# Reading an interface: a minibinder on the protease Prp

One tyrosine stands out on this face of the target. It is the only aromatic side chain at the site, and it sits beside a lysine at one end of a surface built mostly from helices. Further along, the surface becomes small and greasy, with several alanines, and then polar at the far end.

The target is Prp, the ribosomal processing cysteine protease of bacteria, which trims a ribosomal protein. The binder is a 67-residue minibinder that meets it with its first and third helices. Every outcome here was computed from the interfaces of predicted structures; neither the structures nor the binding was measured.

Target sequence: MITAEFNYGRNGVLKSFVFSGHDNSGPRGENVICAAASALALNFSQSVVKLLKLRLTGEIKEGLINLSTAEEAGAESAEGLRLLTASVRLGFTSINEKYGEVIKIIETIKD

Starting binder: NELSEEEEERYEFLAWISFIAAWNAKLQGNKELADELTRLGYELIENGSEEDEEEFARLANEVARAV

Backbone model:
């Protein structure tokens, strides 16, 4: 099961993102899908750091991406983070449209 | 053995992801990997196949491991 979990604060700004996928004897396509999702998630994380100048903590490795913002974004960065988050979420939805519903997208609001 | 419209769209979509992975590799300073993923993106658009999907997975995972 491939899962993409987005955890938001009350203001709709991403606090953490967890992507996890296991090659649990799935079809060959799950390896391709995990690789595609990882490429999108990696580009997202680099965009957050380089464009919004925000720090991220956590890890990125094969089959696991676990990222959190290290600090609260200011007002301008918060808007940018909402947009970049929506963009990567759209990318995962697009993977599902092309390969079947293979990524479970979970969105949670945390206080 | 002509690709269905659905298969064509899938390979084209994956080609764009391959270009994104190439960009990631370039940002890591790995020009050779970036060039490989760029070439693969064009192959996927022009004449995509299951073999190209497997190659994409291998190269894109290599980019992820470099992080």
């Amino acid at each position: 099961m491939i899962t993409a979990e987005f955890n938001y604060g009350r203001n709709g700004v991403l606090k953490s993102f967890v992507f996890s996928g296991h090659d649990n004897s799935g079809p060959r396509g799950e390896n391709v899908i995990c690789a595609a999702a990882s490429a999108l998630a990696l580009n997202f994380s680099q965009s957050v750091v380089k464009l919004l100048k925000l720090r991220l903590t956590g890890e990125i490795k094969e089959g696991l991406i676990n990222l959190s913002t290290a600090e609260e974004a200011g007002a301008e960065s918060a808007e940018g983070l909402r947009l970049l988050t929506a963009s990567v979420r759209l990318g995962f939805t697009s993977i599902n449209e092309k390969y079947g519903e293979v990524i479970k997208i979970i969105e949670t609001i945390k206080d | 053995n002509e690709l269905s419209e659905e298969e064509e769209e899938r390979y084209e979509f994956l080609a764009w992801i391959s270009f994104i992975a190439a960009w990631n590799a370039k940002l890591q300073g790995n020009k050779e990997l970036a060039d490989e993923l760029t070439r693969l993106g064009y192959e996927l658009i022009e004449n995509g196949s299951e073999e190209d999907e497997e190659e994409f997975a291998r190269l894109a995972n290599e980019v992820a491991r470099a992080v």

The tyrosine is the target's Tyr99 and its neighbour is Lys98. In each trial, substitutions were made in the best design so far, called the parent, and the result was compared with that parent.

## Around Tyr99 and Lys98

Trial 1 made F13K/L14Y/V67Q. I'd call the combination a clear loser for predicted binding, by a large margin, so the parent stayed. In the parent, the binder's Phe13, on the first helix, lay against the target's Ser94, Ile95, Lys98 and Tyr99. Leu14 covered Val32, and Val67, in the C-terminal tail, met Leu42 and Ile60. The variant had no dependable modelled placement, so its new contacts can't be read. Lysine at 13 probably suited the site poorly, since it swaps an aromatic ring for a positive charge near Lys98, but the three changes can't be separated.

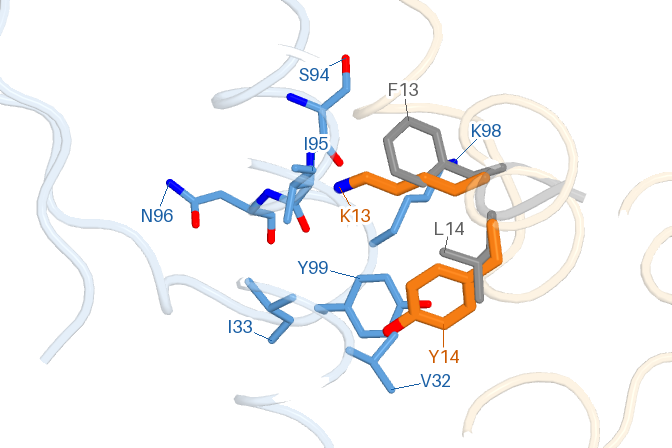
Close-up of F13K and L14Y laid onto the earlier design's pose, with the old side chains in gray, the new ones in orange and target residues including Val32, Ile95, Lys98 and Tyr99 in blue. Only one of the repeated predictions is pictured each time, with dashes for its possible hydrogen bonds; only those that persist from model to model count as bonds in the text.

Trial 2 made E9G/F13L/E50F. Its affinity annotation was a large predicted decline from the parent, which was kept. Glu9 had formed a salt bridge with the target's Lys98, and Glu50, on the third helix, had formed one with Arg28. Glycine and phenylalanine can't replace those charges, and leucine has no ring to offer Tyr99. The model again gave no reliable pose, and the blame can't be divided among the three.

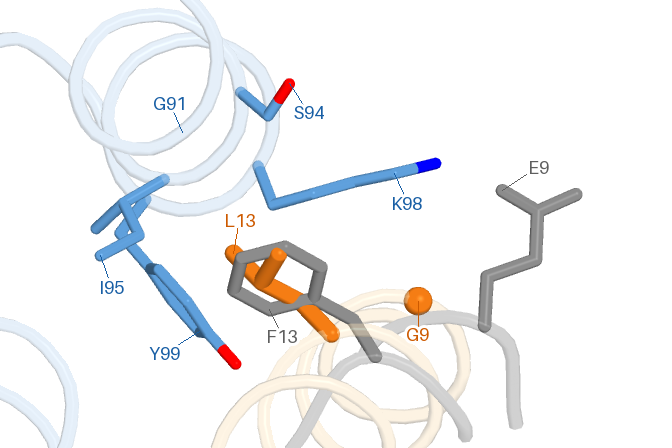
Close-up of E9G and F13L near the target's Ser94, Ile95, Lys98 and Tyr99.

## The third helix and the Gln46 end

Trial 3 made N61L alone. Within the binder, this change left the predicted affinity for the target about the same, and the parent was retained. Asn61, on the third helix, had rested against the target's Glu62. Leucine turned instead to Ala35, and the binder's Phe56 gained contact with Val32. A polar contact had been traded for greasy ones, seemingly at no net cost.

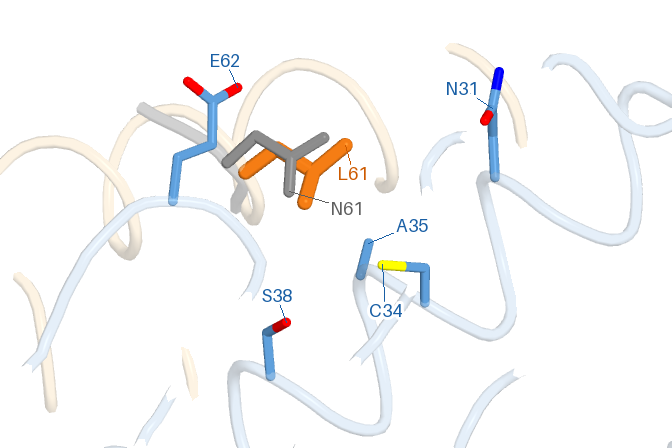
Close-up of N61L beside the target's Asn31, Ala35 and Glu62.

Trial 4 made L14A/L27F/E53R. Predicted binding afterwards was far weaker, and the parent held its place. Leu14 and Glu53 had both contacted the target's Val32, while Leu27, toward the end of the first helix, had covered Gln46 and Lys50. No trustworthy pose emerged. Losing cover over Val32 may have contributed, since alanine is much smaller than leucine, but the trial can't show which substitution mattered.

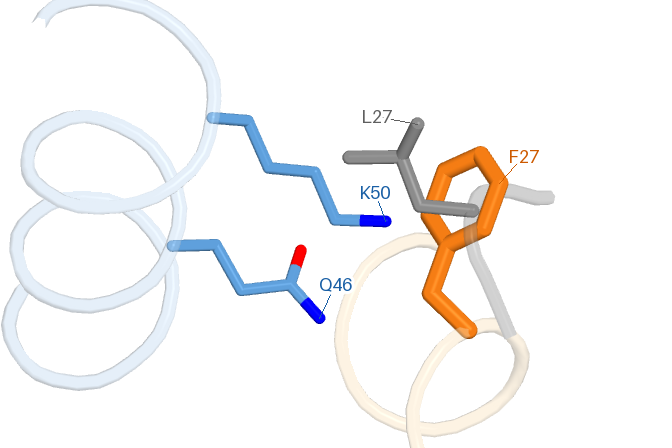
Close-up of L27F beside the target's Gln46 and Lys50.

## From the aromatic patch to Arg28

Trial 5 made F13R alone. I'd call it a loser for predicted binding, again by a large margin, and the parent remained. With nothing else altered, the drop belongs to this position. Phe13 had spread over Ser94, Ile95, Lys98 and Tyr99; the arginine variant had no settled pose. The likely reason is the loss of a neutral aromatic side chain in favour of a positive charge close to the target's Lys98.

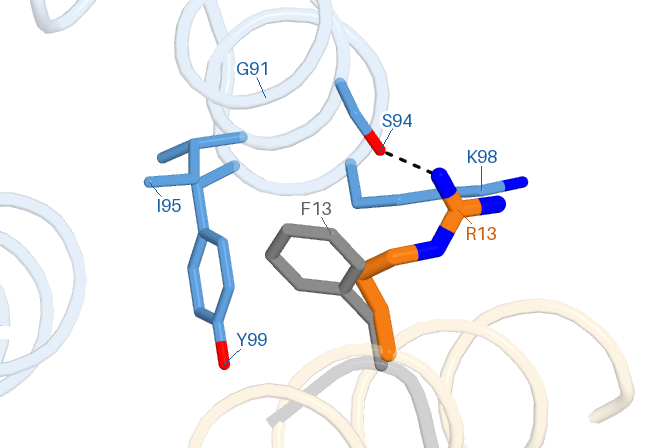
Close-up of F13R near the target's Ser94, Ile95, Lys98 and Tyr99.

Trial 6 made N61S alone. Its affinity annotation was no real departure from the parent in the predictions, so the parent stayed. Asparagine's contact with the target's Glu62 disappeared, and serine only grazed Ala35. So small a side chain doing no visible harm suggests that the original contact contributed little.

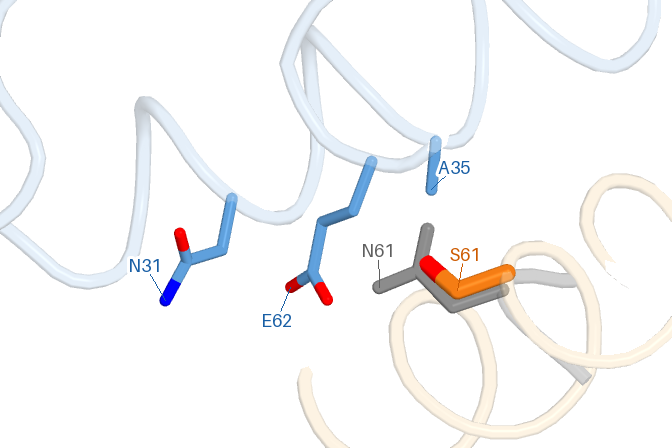
Close-up of N61S beside the target's Asn31, Ala35 and Glu62.

Trial 7 made I20N/L27A/N61E. Together these changes decreased the binder's predicted affinity for the target, plainly but less drastically than the large drops above, and the parent was kept. Ile20 had rested on the target's Asn43; its asparagine replacement lay against Leu40. Alanine at 27 made only light contact with Gln46 and Lys50. Glu61 hydrogen-bonded to the target's Asn24, but elsewhere the binder's Arg10 lost its contact with Lys98 and Arg65 lost a salt bridge with Glu62. Polar asparagine against greasy Leu40 looks like a poor match, though no single change can be held responsible.

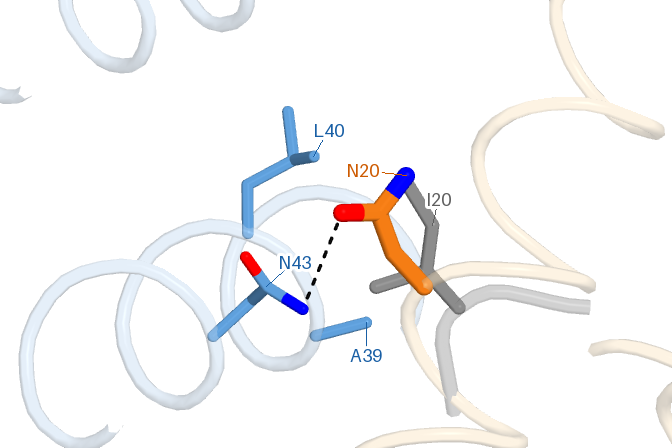
Close-up of I20N near the target's Ala39, Leu40 and Asn43.

Trial 8 made E54D alone. Predicted binding was about the same, and the parent stayed. Glu54, on the third helix, had formed a salt bridge with the target's Arg28. Aspartate carries the same charge on a shorter side chain and kept no steady contact. The loss may have been tolerated because the binder's Glu50 still paired with Arg28.

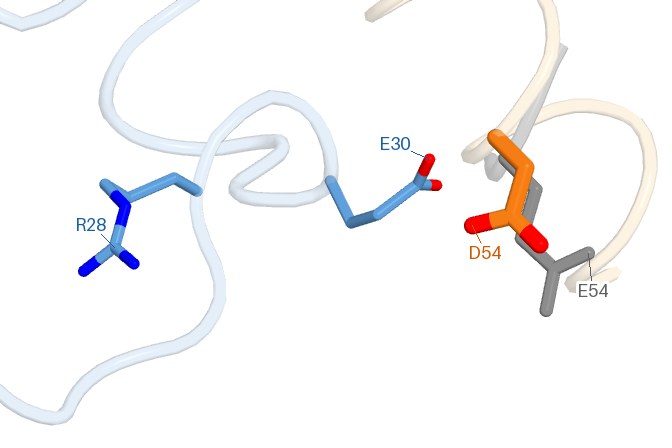
Close-up of E54D beside the target's Arg28 and Glu30.

## The Gln46 and Asn43 edge

Trial 9 made L27F/L40V/E54Q. I'd call this set a winner for predicted binding, and it became the new parent, with all three substitutions carried forward. Phe27 covered the target's Gln46, though no longer Lys50 to the same extent. Gln54 gave up the salt bridge with Arg28 and only skimmed Arg28 and Val32. Residue 40, on the second helix, had no steady target contact before or after. These contacts don't explain the gain, and it can't be credited to any one of the three.

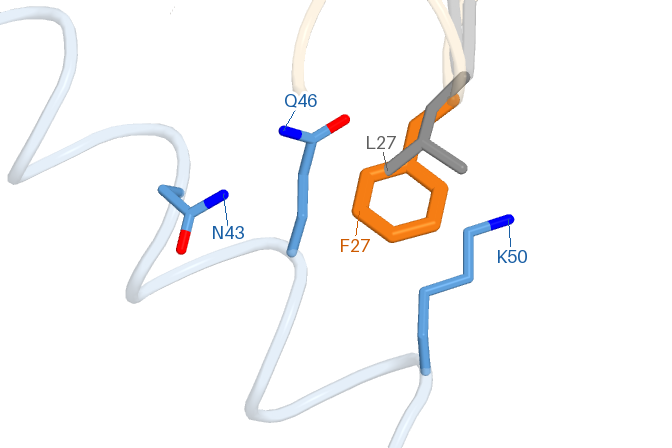
Close-up of L27F beside the target's Asn43, Gln46 and Lys50.

Trial 10 made F13Q/F27Y/F56M. The affinity annotation was a large predicted decline from the parent, which was retained. Gln13 merely brushed the four target residues that Phe13 had covered. Tyr27 still lay on Gln46, but Met56 touched Val32 and Ala35 only lightly, where Phe56 had rested firmly on Ala35 and Ala36. New contacts from Ile20 to Ala39, and from Ala60 and Asn61 to Ala35, didn't compensate. The weakened cover around Tyr99 is a plausible cause, glutamine being polar and without a ring, but Met56 may share in it.

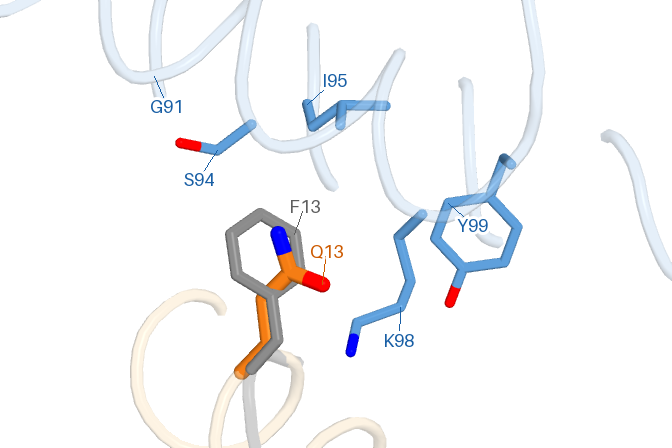
Close-up of F13Q near the target's Ser94, Ile95, Lys98 and Tyr99.

Trial 11 made W23S alone. Within the binder, this change increased the predicted affinity for the target, and the design became the new parent. Both Trp23, on the first helix, and its serine replacement made only slight contact with the target's Asn43, so direct contacts don't account for the improvement. One possibility is that a small polar side chain simply suits this polar edge better than a large, mostly greasy one.

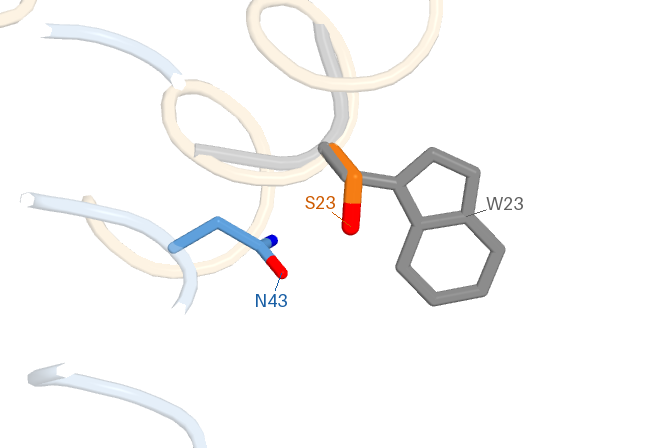
Close-up of W23S beside the target's Asn43.

Trial 12 made F27A/Q28K/N61L. Predicted binding was about the same, and the parent stayed. Alanine 27 only skimmed Gln46 and Lys50, and Lys28 lost its predecessor's light touch on Leu42 and Gln46. Asn61, which in this parent hydrogen-bonded to the target's Asn31, became a leucine resting on Ala35. Elsewhere, Phe13 lost Tyr99 and Val67 lost Leu42, while Phe56 gained Val32, Ala60 gained Ala35 and Arg65 gained a salt bridge with Glu62. The gains and losses may roughly have cancelled.

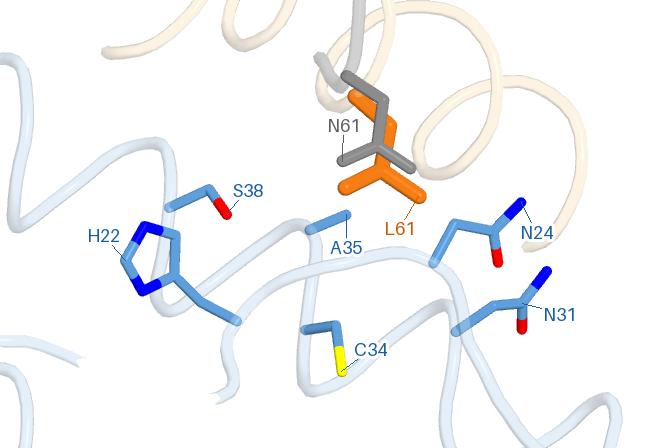
Close-up of N61L beside the target's Asn31, Ala35 and Ser38.

## The alanine surface and its neighbours

Trial 13 made A60W alone. I'd call it a loser for predicted binding, by a large margin, and the parent was kept. Ala60, on the third helix, sat lightly against the target's Ala35. With tryptophan there, the model found no dependable arrangement. The side chain was probably too bulky for a place where the two surfaces come close.

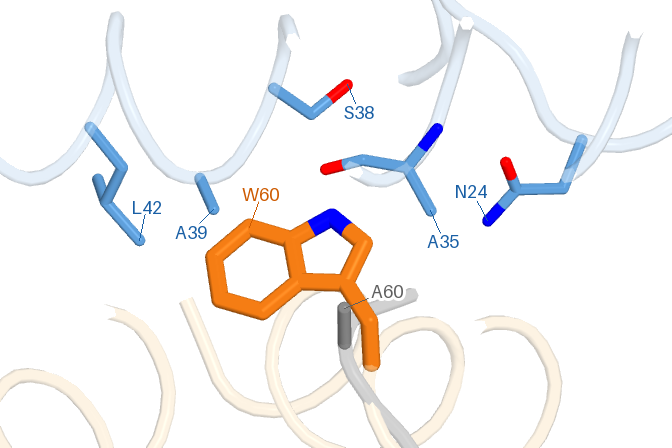
Close-up of A60W near the target's Ala35, Ala39 and Leu42.

Trial 14 made F13T/A21L/N24H. Its affinity annotation was a large predicted decline, leaving the parent in place. Beyond Phe13's contacts, the parent had Ala21 lightly touching the target's Ala39, and Asn24 hydrogen-bonding through its side chain to the backbone of Ala39 and also to Asn43 and Gln46. The variant's pose was unreliable. Threonine is small and has no ring for Tyr99, which may have hurt, but the other two changes could have done so as well.

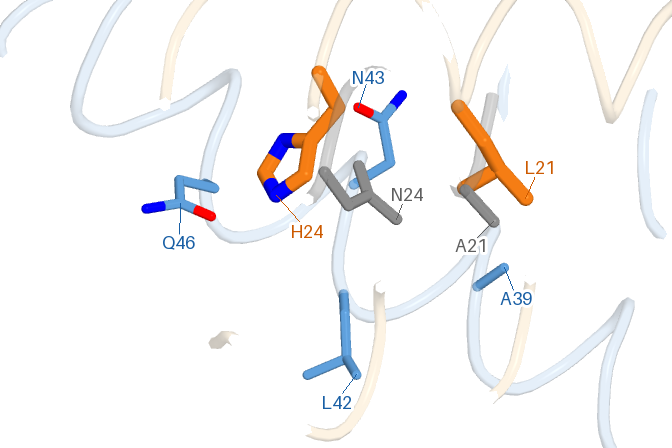
Close-up of A21L and N24H near the target's Ala39, Leu42, Asn43 and Gln46.

Trial 15 made R10E/A21I/R65A. These changes greatly decreased the binder's predicted affinity for the target, and the parent stayed. Arg10, on the first helix, had lain along Lys98 and Tyr99; Ala21 had touched Ala39; Arg65 had no steady contact to lose. By charge alone, glutamate should have welcomed Lys98, so charge doesn't explain the result. Without a dependable pose, the cause remains open.

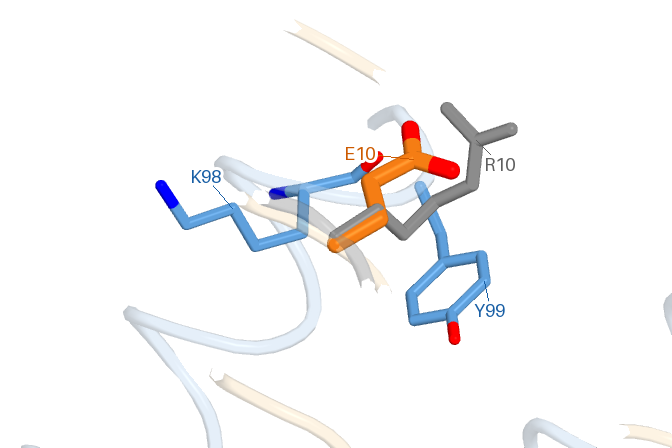
Close-up of R10E laid onto the earlier design's pose, beside the target's Lys98 and Tyr99.

## Across both helices

Trial 16 made R10V/A57F/V67Q. Predicted binding was far weaker, and the parent was retained. Val10 only grazed Arg28, Val32 and Tyr99. Phe57 kept Ala57's contacts with Asn31 and Val32 and added Ala35, while Gln67 kept Leu42 and Ile60 and added a hydrogen bond to Gln46. Phe13 gained Val32 and Ala36 but lost Ser94; Ile20 gained Ala39; Asn24 lost its hydrogen bond to Gln46, and Phe56 lost Ala36. Extra contacts clearly didn't guarantee a better prediction. The larger side chain at 57 may have disturbed its neighbours, but the trial doesn't isolate it.

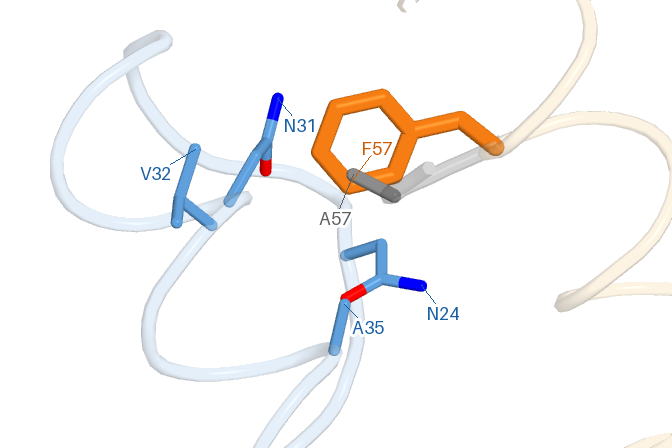
Close-up of A57F beside the target's Asn31, Val32 and Ala35.

Trial 17 made N61L alone, this time in the newer parent. I'd call it neutral for predicted binding, and the parent stayed. Leucine gave up the hydrogen bond to the target's Asn31 and lay against Ala35, while Phe27 lost its contact with Lys50. As in the starting design, a polar interaction and a greasy one seem roughly interchangeable here.

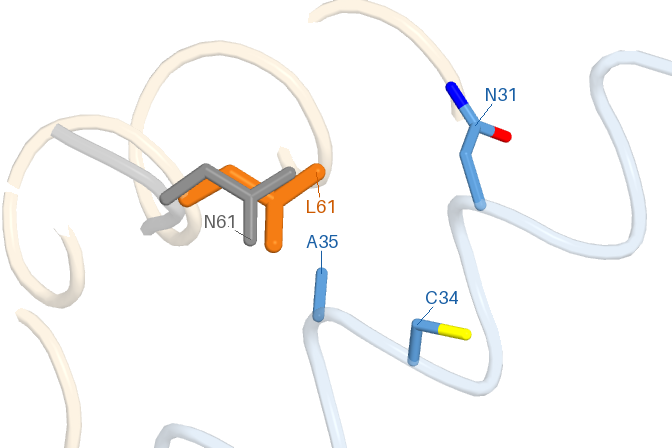
Close-up of N61L beside the target's Asn31 and Ala35.

Trial 18 made R10F/I20T/V63I. The affinity annotation was a large predicted decline from the parent, which was kept. Arg10 had covered Lys98 and Tyr99, Ile20 had rested on Asn43, and Val63, on the third helix, had just reached Leu42. No reliable pose was found. Threonine is smaller and more polar than isoleucine, which may have weakened the first helix's hold, but the three effects can't be separated.

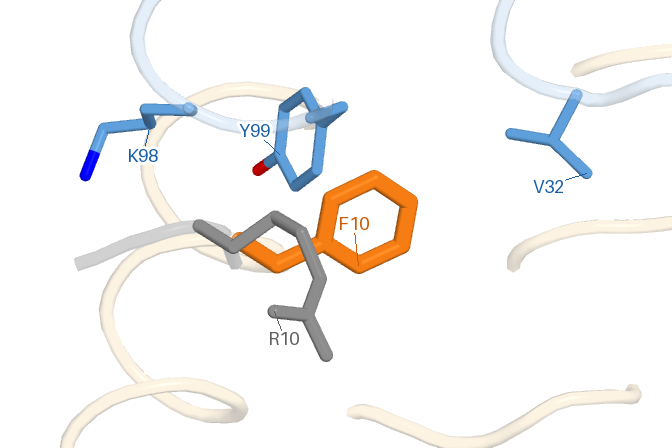
Close-up of R10F near the target's Val32, Lys98 and Tyr99.

## The resulting design

The best design overall was the parent set in trial 11. It carries L27F/L40V/E54Q and W23S, and is predicted to bind better than the starting binder.

Final binder: NELSEEEEERYEFLAWISFIAASNAKFQGNKELADELTRVGYELIENGSEEDEQEFARLANEVARAV

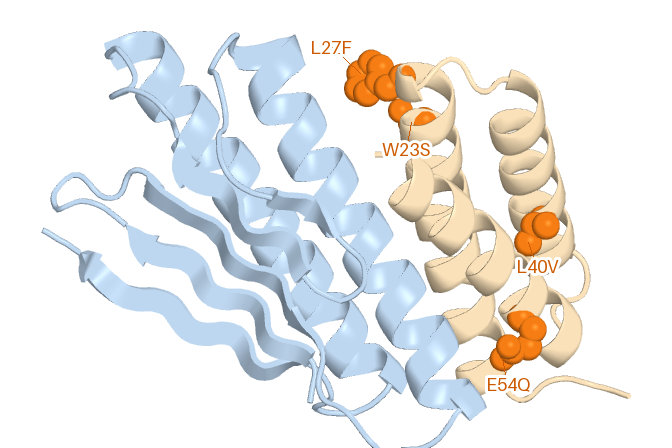
The whole final complex, with the target in pale blue, the binder in pale orange and the side chains that differ from the start as orange spheres.

## What this target wants from a binder

The predictions most strongly favor phenylalanine at binder position 13, over the target's Ser94, Ile95, Lys98 and Tyr99. Lysine, leucine, arginine, glutamine and threonine all came with large predicted losses, and arginine did so alone. Beside it, they favor keeping Arg10: glutamate, valine and phenylalanine all appeared in much weaker designs, though always with other changes.

Along the target's alanines, small side chains look safest. Tryptophan at 60 was harmful by itself; larger residues at 21 and 57 are suspect, but were tested only in combinations. Greasy side chains at 14, 20 and 56 are worth keeping, with the same reservation. So are Asn24, with its hydrogen bonds to the Ala39 backbone and Asn43, and Glu9 and Glu50, which pair with Lys98 and Arg28.

Other positions leave more room. Residue 61 accepted leucine or serine, and 54 accepted aspartate. Phenylalanine at 27 and glutamine at 54 arrived together in an improved design, so neither has earned separate credit, and alanine at 27 was tolerated in one combination. At 23, near Asn43, serine was favored over tryptophan on its own. The predictions therefore favor guarding the aromatic contact first, keeping bulk away from the alanine surface, and exploring the edges.